Biochemist: The target is an acyl dehydratase from Solirubrobacterales, and the site combines an exposed strand edge with greasy helical surfaces. How does a minibinder satisfy polar backbone groups while covering those side chains?

The target sequence: MADASHIGLEIDRFSFPVEAGKLREWAVAVGGQDVETVPLTFAAVASHHRDQAAMVAALDLDIRRVVVGSVDWEYRAPVRVGDTLTGARVVTGVRTNDRGMTFITIETALRRADGEVAIVQTDTVIELP

The starting binder: MIRLRIELEVPLGIDLPTVLSEARKADPSFLNGILDPPAKKPRRRATSRVQPIGVTVTATVEYDDDD

Predicted complex (target, then binder):
């Protein structure tokens, strides 16, 4: 079960290559037209480049009682086809309400090769009692 | 600065890319103008809501005034 001692914990790091082939697959799947421009929602594909189980293990979660409540992306700098972003996931908040639901905030910084953070993803994950 | 928020309630382990593509199948207008980077700033805020596979998915995009 996650608690305040997990705040600041780095869950994992990963590489997210922005590949032309994957962008074409994404465009077909979601109906986008411009394969030379990286659409905003393409950031969701980062999840294919990290181990889903890493968070479960790091926070000792019961996956059968965990839901995702929101995913936020803040776009700070451009991402282009051929970039490889480096991702790092960090727990930034843990709060338990009166009903025993634990709200976990996880930030993922996606950095360009020049070191600039291009996208910050914030997940709100909820472990139910 | 651009912010995109997806609100949903799905088990951990559900493939978010799949949820978004299923939402577009259920409502082809879902995230119109949000999925492609705009050449110009569109509305300052736009919200889309759809219920693919019985799950309510709400998407909100916000564009800052500074650019």
């Amino acid at each position: 079960m996650a608690d305040a001692s997990h705040i600041g914990l780095e869950i994992d790091r990963f590489s997210f290559p922005v590949e032309a082939g994957k962008l074409r697959e994404w465009a077909v799947a979601v109906g986008g037209q411009d394969v030379e421009t990286v659409p905003l929602t393409f950031a969701a594909v980062a999840s294919h480049h990290r181990d889903q189980a890493a968070m479960v293990a790091a926070l000792d979660l019961d996956i059968r009682r965990v839901v995702v409540g929101s995913v936020d992306w803040e776009y700070r700098a451009p991402v282009r086809v051929g970039d490889t972003l480096t991702g790092a996931r960090v727990v930034t908040g843990v709060r338990t309400n009166d009903r025993g639901m634990t709200f976990i905030t996880i930030e993922t910084a996606l950095r360009r090769a020049d070191g600039e953070v291009a996208i910050v993803q914030t997940d709100t994950v909820i472990e139910l009692p | 600065m651009i912010r995109l928020r997806i609100e949903l309630e799905v088990p951990l382990g559900i493939d978010l890319p799949t949820v978004l593509s299923e939402a577009r199948k259920a409502d082809p207008s879902f995230l119109n103008g949000i999925l492609d980077p705009p050449a110009k700033k569109p509305r300052r805020r736009a919200t889309s809501r759809v219920q693919p596979i019985g799950v309510t998915v709400t998407a909100t995009v916000e564009y800052d005034d500074d650019d």

Structural biologist: At the start, the binder's first strand pairs with that edge, and its first helix lies against target Trp26 and Ala44. Every structure and binding effect here is a prediction, with nothing measured. A script picks the mutations, all in the binder, and each round is compared with the reference, the best design so far.

Biochemist: What do R3F, L20I and V61I do?

Structural biologist: Predicted binding is essentially unchanged. Binder Phe3 trades a salt bridge to target Glu74 for packing, and Ile20 meets target Trp26 as leucine does. The starting design remains the reference.

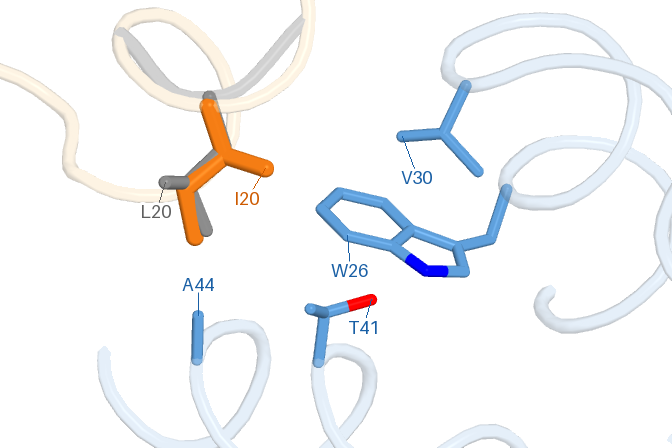
L20I near target Trp26, Val30, Thr41 and Ala44, with the old side chain gray, the new one orange and target residues blue. Dashes in these pictures mark polar contacts in a single prediction; the discussion ignores those that don't recur across predictions.

Biochemist: Next, S21T and V50A?

Structural biologist: Computed binding goes up, and both are kept. Binder Thr21 touches target Trp26 as well as Ala29, plausibly through its extra methyl group. Binder position 50 has no lasting contact, though an indirect contribution is possible.

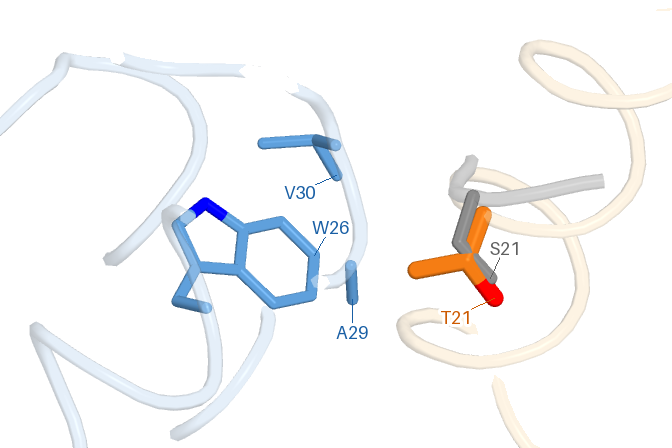
S21T beside target Trp26, Ala29 and Val30.

Biochemist: And E9P, L35P and K41P?

Structural biologist: That variant is inferior by the score. Binder Pro9 gives up packing against target Val67, and Pro35 loses target Val30 and Thr41. Proline also restricts the backbone, which may suit these loops poorly.

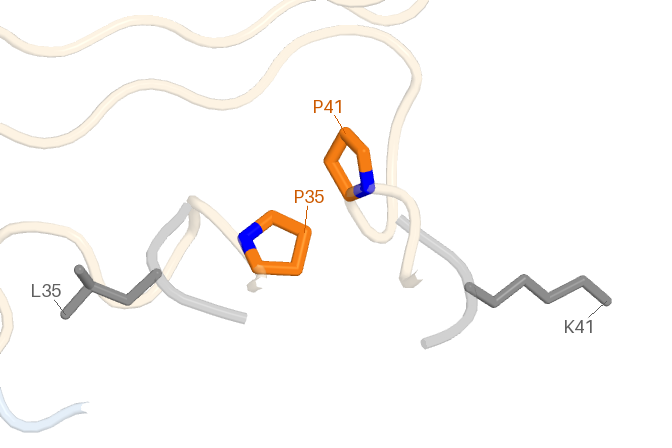
L35P and K41P, with the old binder laid onto the new pose and no target residue near enough to draw.

Biochemist: What about I14V, T21V and L35N?

Structural biologist: Predicted binding is improved, making this the reference. Binder Asn35 hydrogen-bonds to target Thr41 and the backbone of Gly31 and Thr41, which leucine's side chain cannot do. That is the likeliest cause, since binder Val21 keeps threonine's contacts and Val14 has no steady partner.

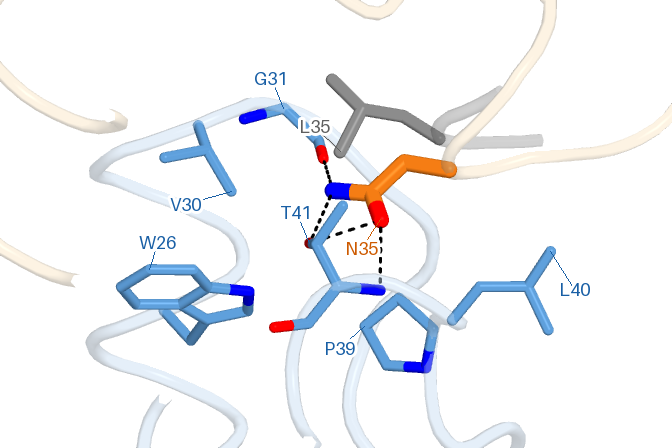
L35N among target Gly31, Pro39, Leu40 and Thr41.

Biochemist: Then E9P, N35L and Q51R?

Structural biologist: Computed binding goes down. Binder Leu35 regains target Val30 but forfeits the hydrogen bonds, while Pro9 again loses target Val67. Either could be responsible; binder Arg51 stays off the interface.

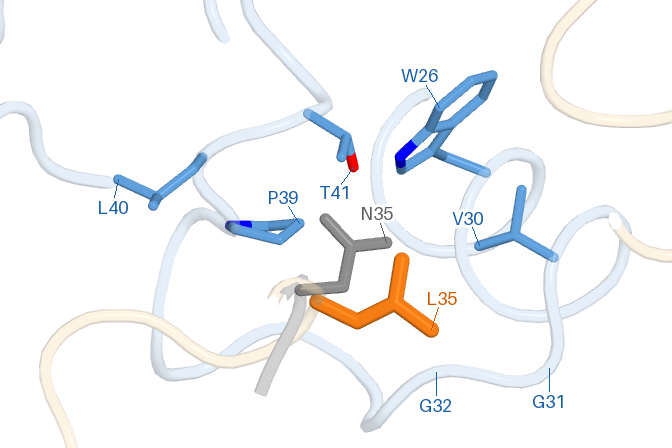
N35L near target Val30, Gly31 and Thr41.

Biochemist: How do L12W, R24N and I34Y fare?

Structural biologist: Predicted binding is reduced. Binder Trp12 reaches beyond target Met55 and Val66 to Gln52, Val56 and Ile63, but binder Leu4, Glu9 and Asn35 each lose a contact. The bulky ring may shift the fit, though the other mutations could too.

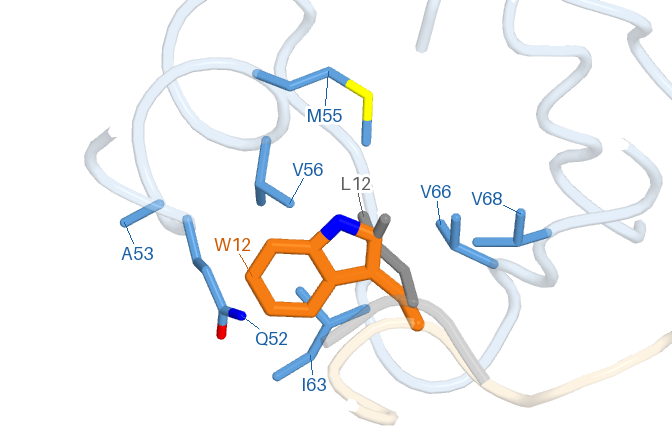
L12W among target Gln52, Met55, Val56, Ile63 and Val66.

Biochemist: Take R5H, L8R and Y63F.

Structural biologist: By the score, they are inferior to the reference. Binder His5 replaces a salt bridge to target Asp72 with a hydrogen bond, probably a weaker attraction. Binder Arg8 keeps its backbone pairing but brings charge beside nonpolar target Val68.

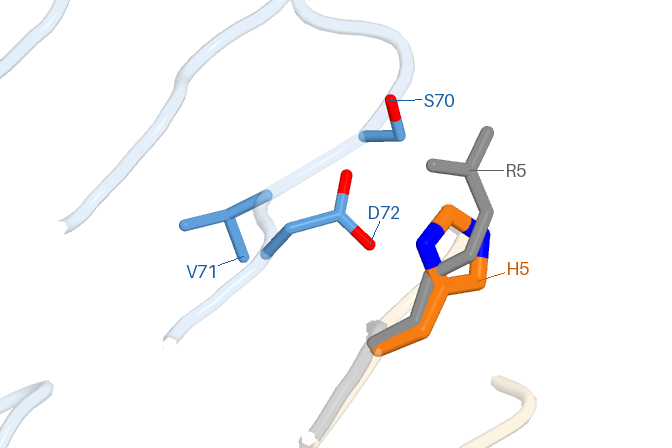
R5H beside target Ser70, Val71 and Asp72.

Biochemist: What follows from L4H, V10M and R24K?

Structural biologist: Computed binding goes down sharply. Binder Leu4 sits among target Leu40, Thr41, Trp73 and Tyr75; histidine loses Leu40 and puts a polar ring in largely greasy surroundings. That looks the likeliest cause, as binder Met10 and Lys24 retain their predecessors' contacts.

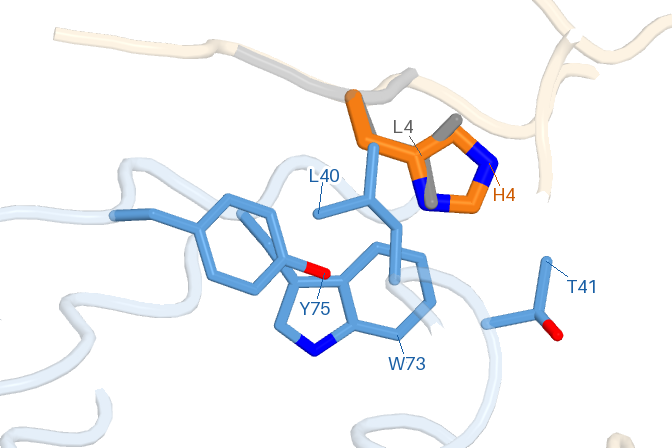
L4H among target Leu40, Thr41, Trp73 and Tyr75.

Biochemist: And M1Q, V21T and D36M?

Structural biologist: Predicted binding is about level, so the reference stands. Binder Gln1 and Thr21 preserve the existing contacts, and Met36 adds packing against target Asp34 and Thr37 without evident net benefit.

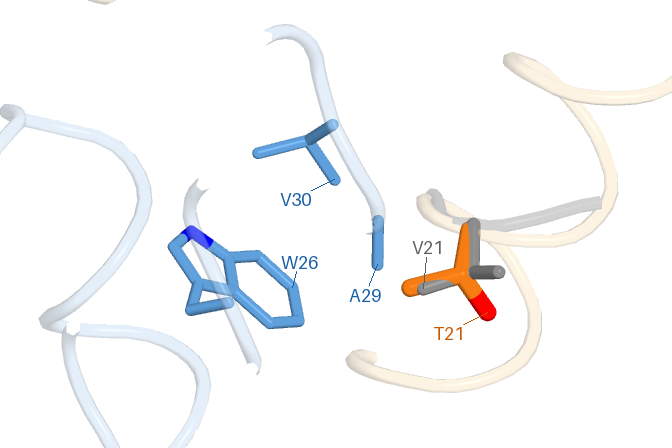
V21T next to target Trp26, Ala29 and Val30.

Biochemist: What happens with I2Y, I6L and L8Y?

Structural biologist: Predicted binding is reduced. All three keep their backbone pairing, and binder Tyr8 adds packing on target Val68, Ser70 and Val71. However, binder Leu16 loses target Val71 and Glu9 loses Val67, so the ring may be crowding its neighbours.

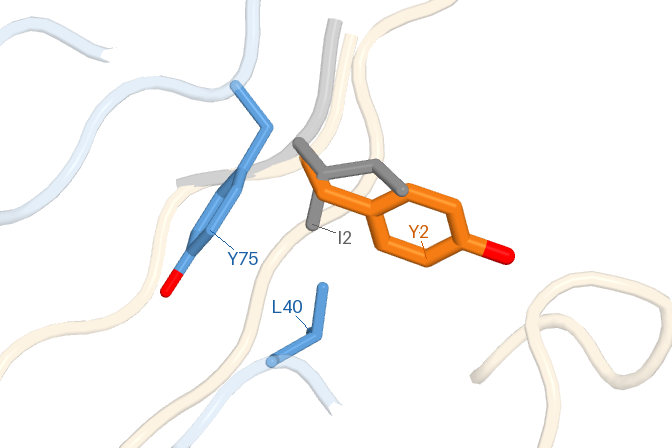
I2Y beside target Leu40 and Tyr75.

Biochemist: Consider E7Y, V21F and I34V.

Structural biologist: This variant is far inferior by the score. Binder Phe21 retains target Ala29 but loses Trp26, and binder Leu4 and Leu31 also shed contacts. Binder Tyr7 and Val34 gain some packing, but a large ring at 21 may prevent the helix from seating.

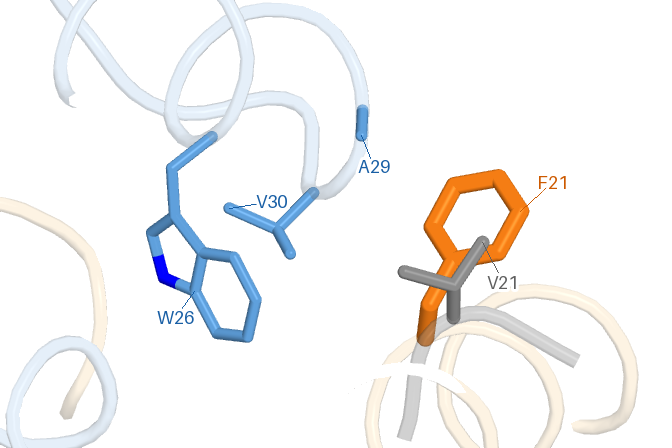
V21F near target Trp26, Ala29 and Val30.

Biochemist: How about G13S with V21T?

Structural biologist: Computed binding hardly moves, and neither is kept. Binder Ser13 only grazes target Ile63. Threonine and valine are similar in shape, and at binder position 21 both reach target Trp26 and Ala29.

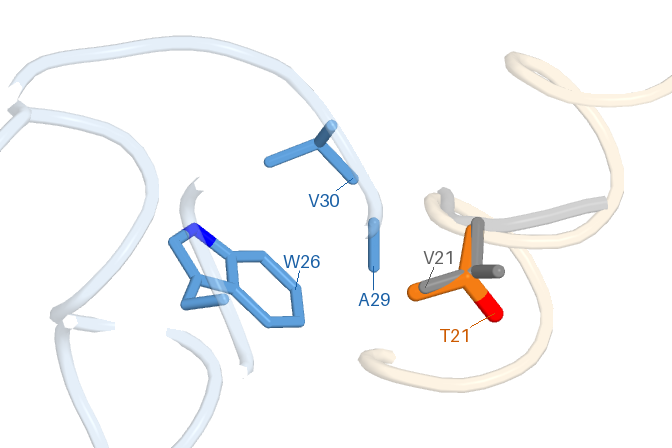
V21T against target Trp26, Ala29 and Val30.

Biochemist: And R3L, P17R and R24F?

Structural biologist: Computed binding goes down. Binder Arg17 loses proline's contact with target Ala44, Phe24 leaves target Val30, and Leu20 comes off target Trp26. Together these suggest a disturbed helix fit, while binder Leu3 still meets target Glu74.

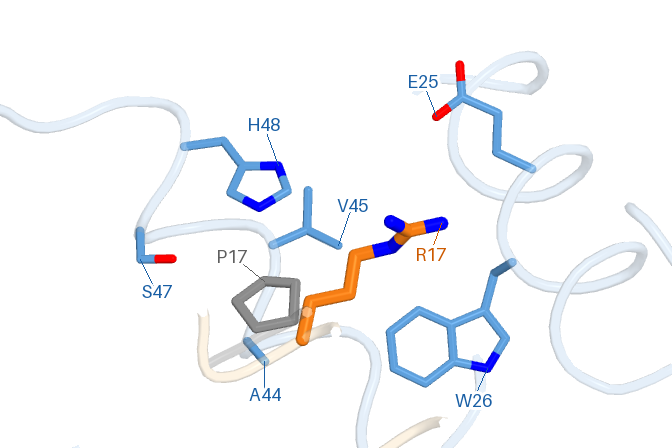
P17R near target Trp26, Ala44, Val45 and His48.

Biochemist: What do G13S and D67G give?

Structural biologist: Predicted binding is effectively unchanged, as is the reference. Binder Ser13 merely brushes target Gln52 and Ile63, and the binder's terminal residue makes no stable contact either way.

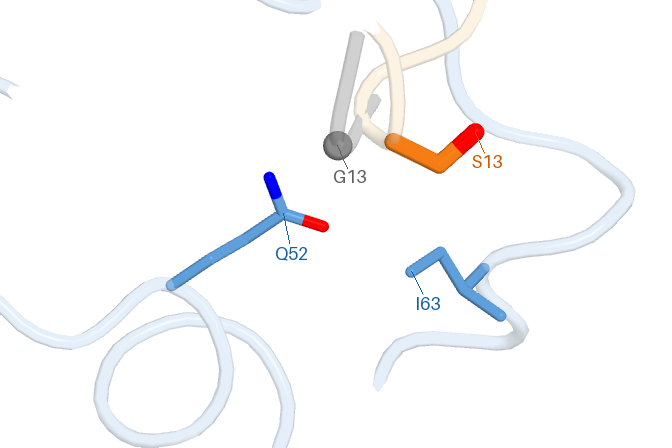
G13S near target Gln52 and Ile63.

Biochemist: Then V10I, L16P and A26K?

Structural biologist: The result is inferior by the score. Binder Leu16 covers target Ala44, Val71 and Trp73, bridging helix and strand. Proline loses all three and may distort the binder's helix. Binder Ile10 keeps its backbone bond and Lys26 has no steady partner, making L16P the main suspect.

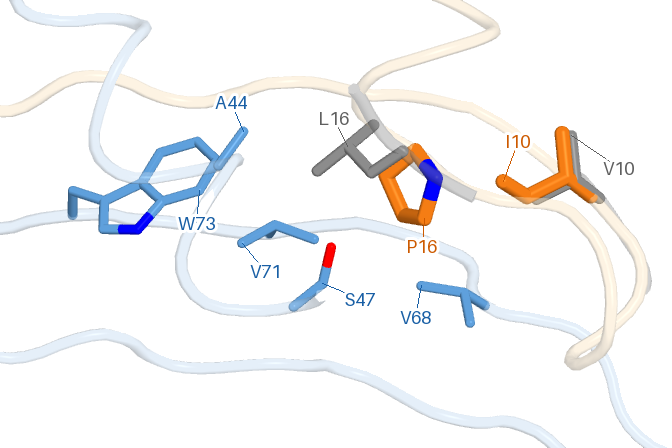
V10I and L16P with target Ala44, Val68, Val71 and Trp73.

Biochemist: What comes of V21T, P38N and I53F?

Structural biologist: Predicted binding is improved, and all three enter the reference. Their own contacts explain little, and V21T brings no gain in earlier combinations. Nearby, binder Asn35 exchanges its bond to target Gly31 for bonds to the Leu40 backbone, and binder Pro37 meets target Thr37. Removing binder Pro38 may let this loop settle, but no variant isolates that.

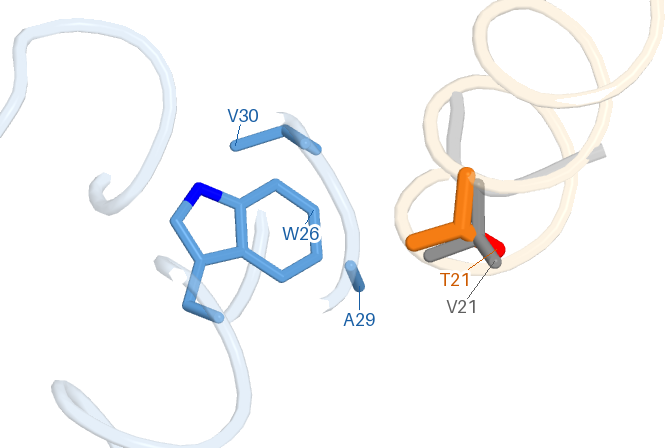
V21T alongside target Trp26, Ala29 and Val30.

Biochemist: And G13S, E22K and Q51R?

Structural biologist: Computed binding stays about the same, so none is carried forward. Binder Lys22 and Arg51 have no consistent target partner, and Ser13 remains peripheral.

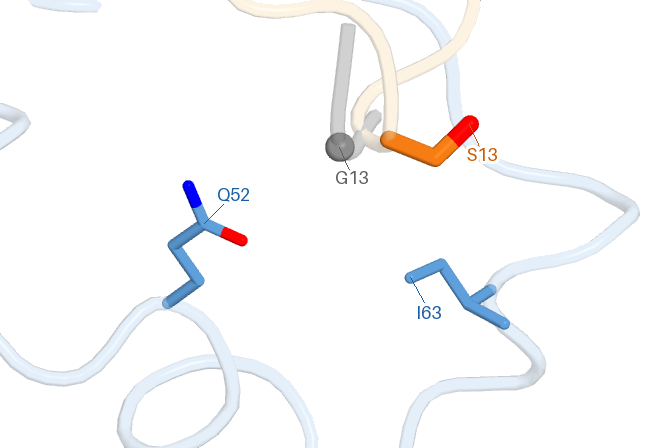
G13S beside target Gln52 and Ile63.

Biochemist: How do L8N, L12I and L31T compare?

Structural biologist: Predicted binding is greatly reduced. Binder Thr31 loses leucine's packing against target Val30 and Thr41, and Asn35 loses its bonds to target Leu40, suggesting that the loop comes loose. Binder Asn8 and Ile12 keep their earlier contacts, but cannot be cleared.

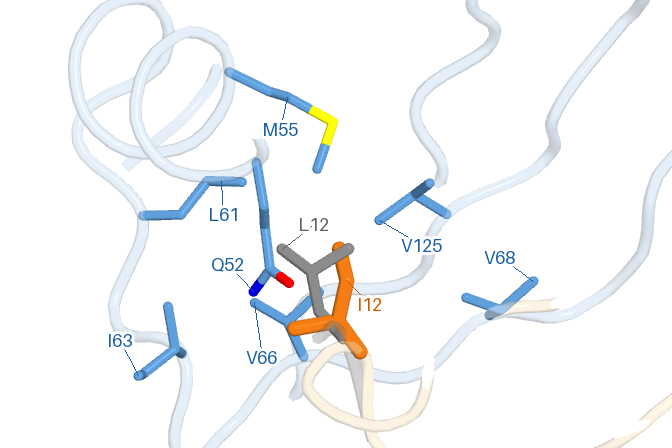
L12I among target Gln52, Met55, Ile63 and Val66.

Biochemist: What about L4R and G13A?

Structural biologist: Computed binding goes down steeply, and the predicted placement is too uncertain to read contacts from. Since serine is tolerated at binder position 13, suspicion falls on arginine, which would bury a charge where Leu4 meets target Leu40, Trp73 and Tyr75.

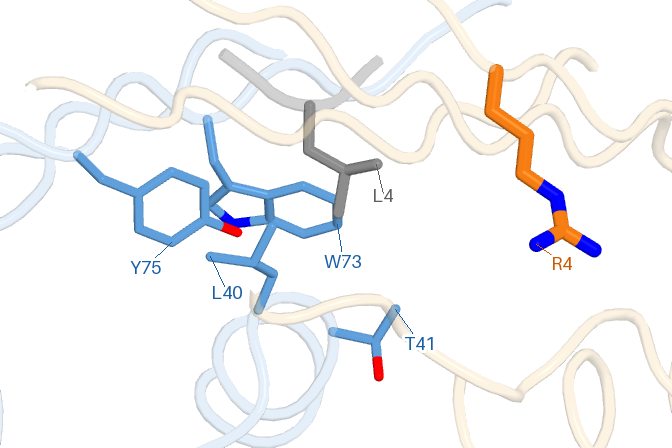
L4R near target Leu40, Thr41, Trp73 and Tyr75, with the variant laid onto the earlier design's pose.

Biochemist: Which design is best overall?

Structural biologist: The one carrying I14V, S21T, L35N, P38N, V50A and I53F. It is far superior to the start by the score, and its interface is predicted with confidence.

Its sequence: MIRLRIELEVPLGVDLPTVLTEARKADPSFLNGINDPNAKKPRRRATSRAQPFGVTVTATVEYDDDD

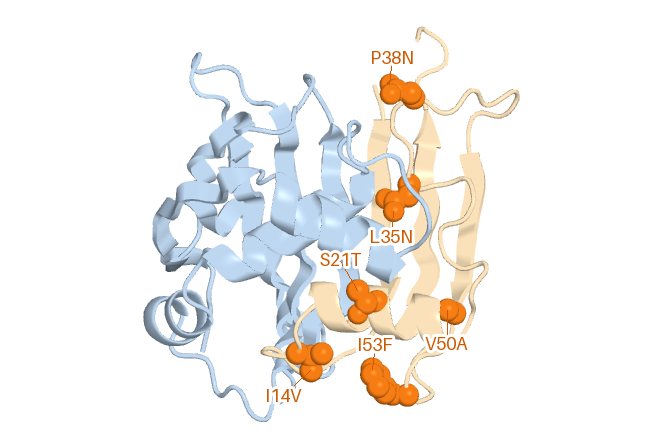
The whole final complex, with the target pale blue, the binder pale orange and side chains that differ from the start as orange spheres.

Biochemist: So what does this target want from a binder?

Structural biologist: The predictions favor backbone pairing from binder residues 2, 4, 6, 8, 10 and 12 along the target's edge, from Tyr75 to Val66. Nonpolar anchors accompany it: binder Leu4 against target Leu40, Trp73 and Tyr75, Leu12 against target Met55 and Val66, and Leu16 against target Ala44, Val71 and Trp73. Binder Arg5 supplies a charge opposite target Asp72.

Beside target Trp26, they favor compact binder residues, proline at 17 and threonine or valine at 21. In the binder's loop, Leu31 covers target Val30 and Thr41, while Asn35 hydrogen-bonds to target Leu40 and Thr41.

Because mutations come in groups, individual blame is inferred. The predictions argue against polar or charged residues at binder positions 4 and 31, proline at 9, 16 or 35, and large rings at 8, 12 or 21, even where those add contacts.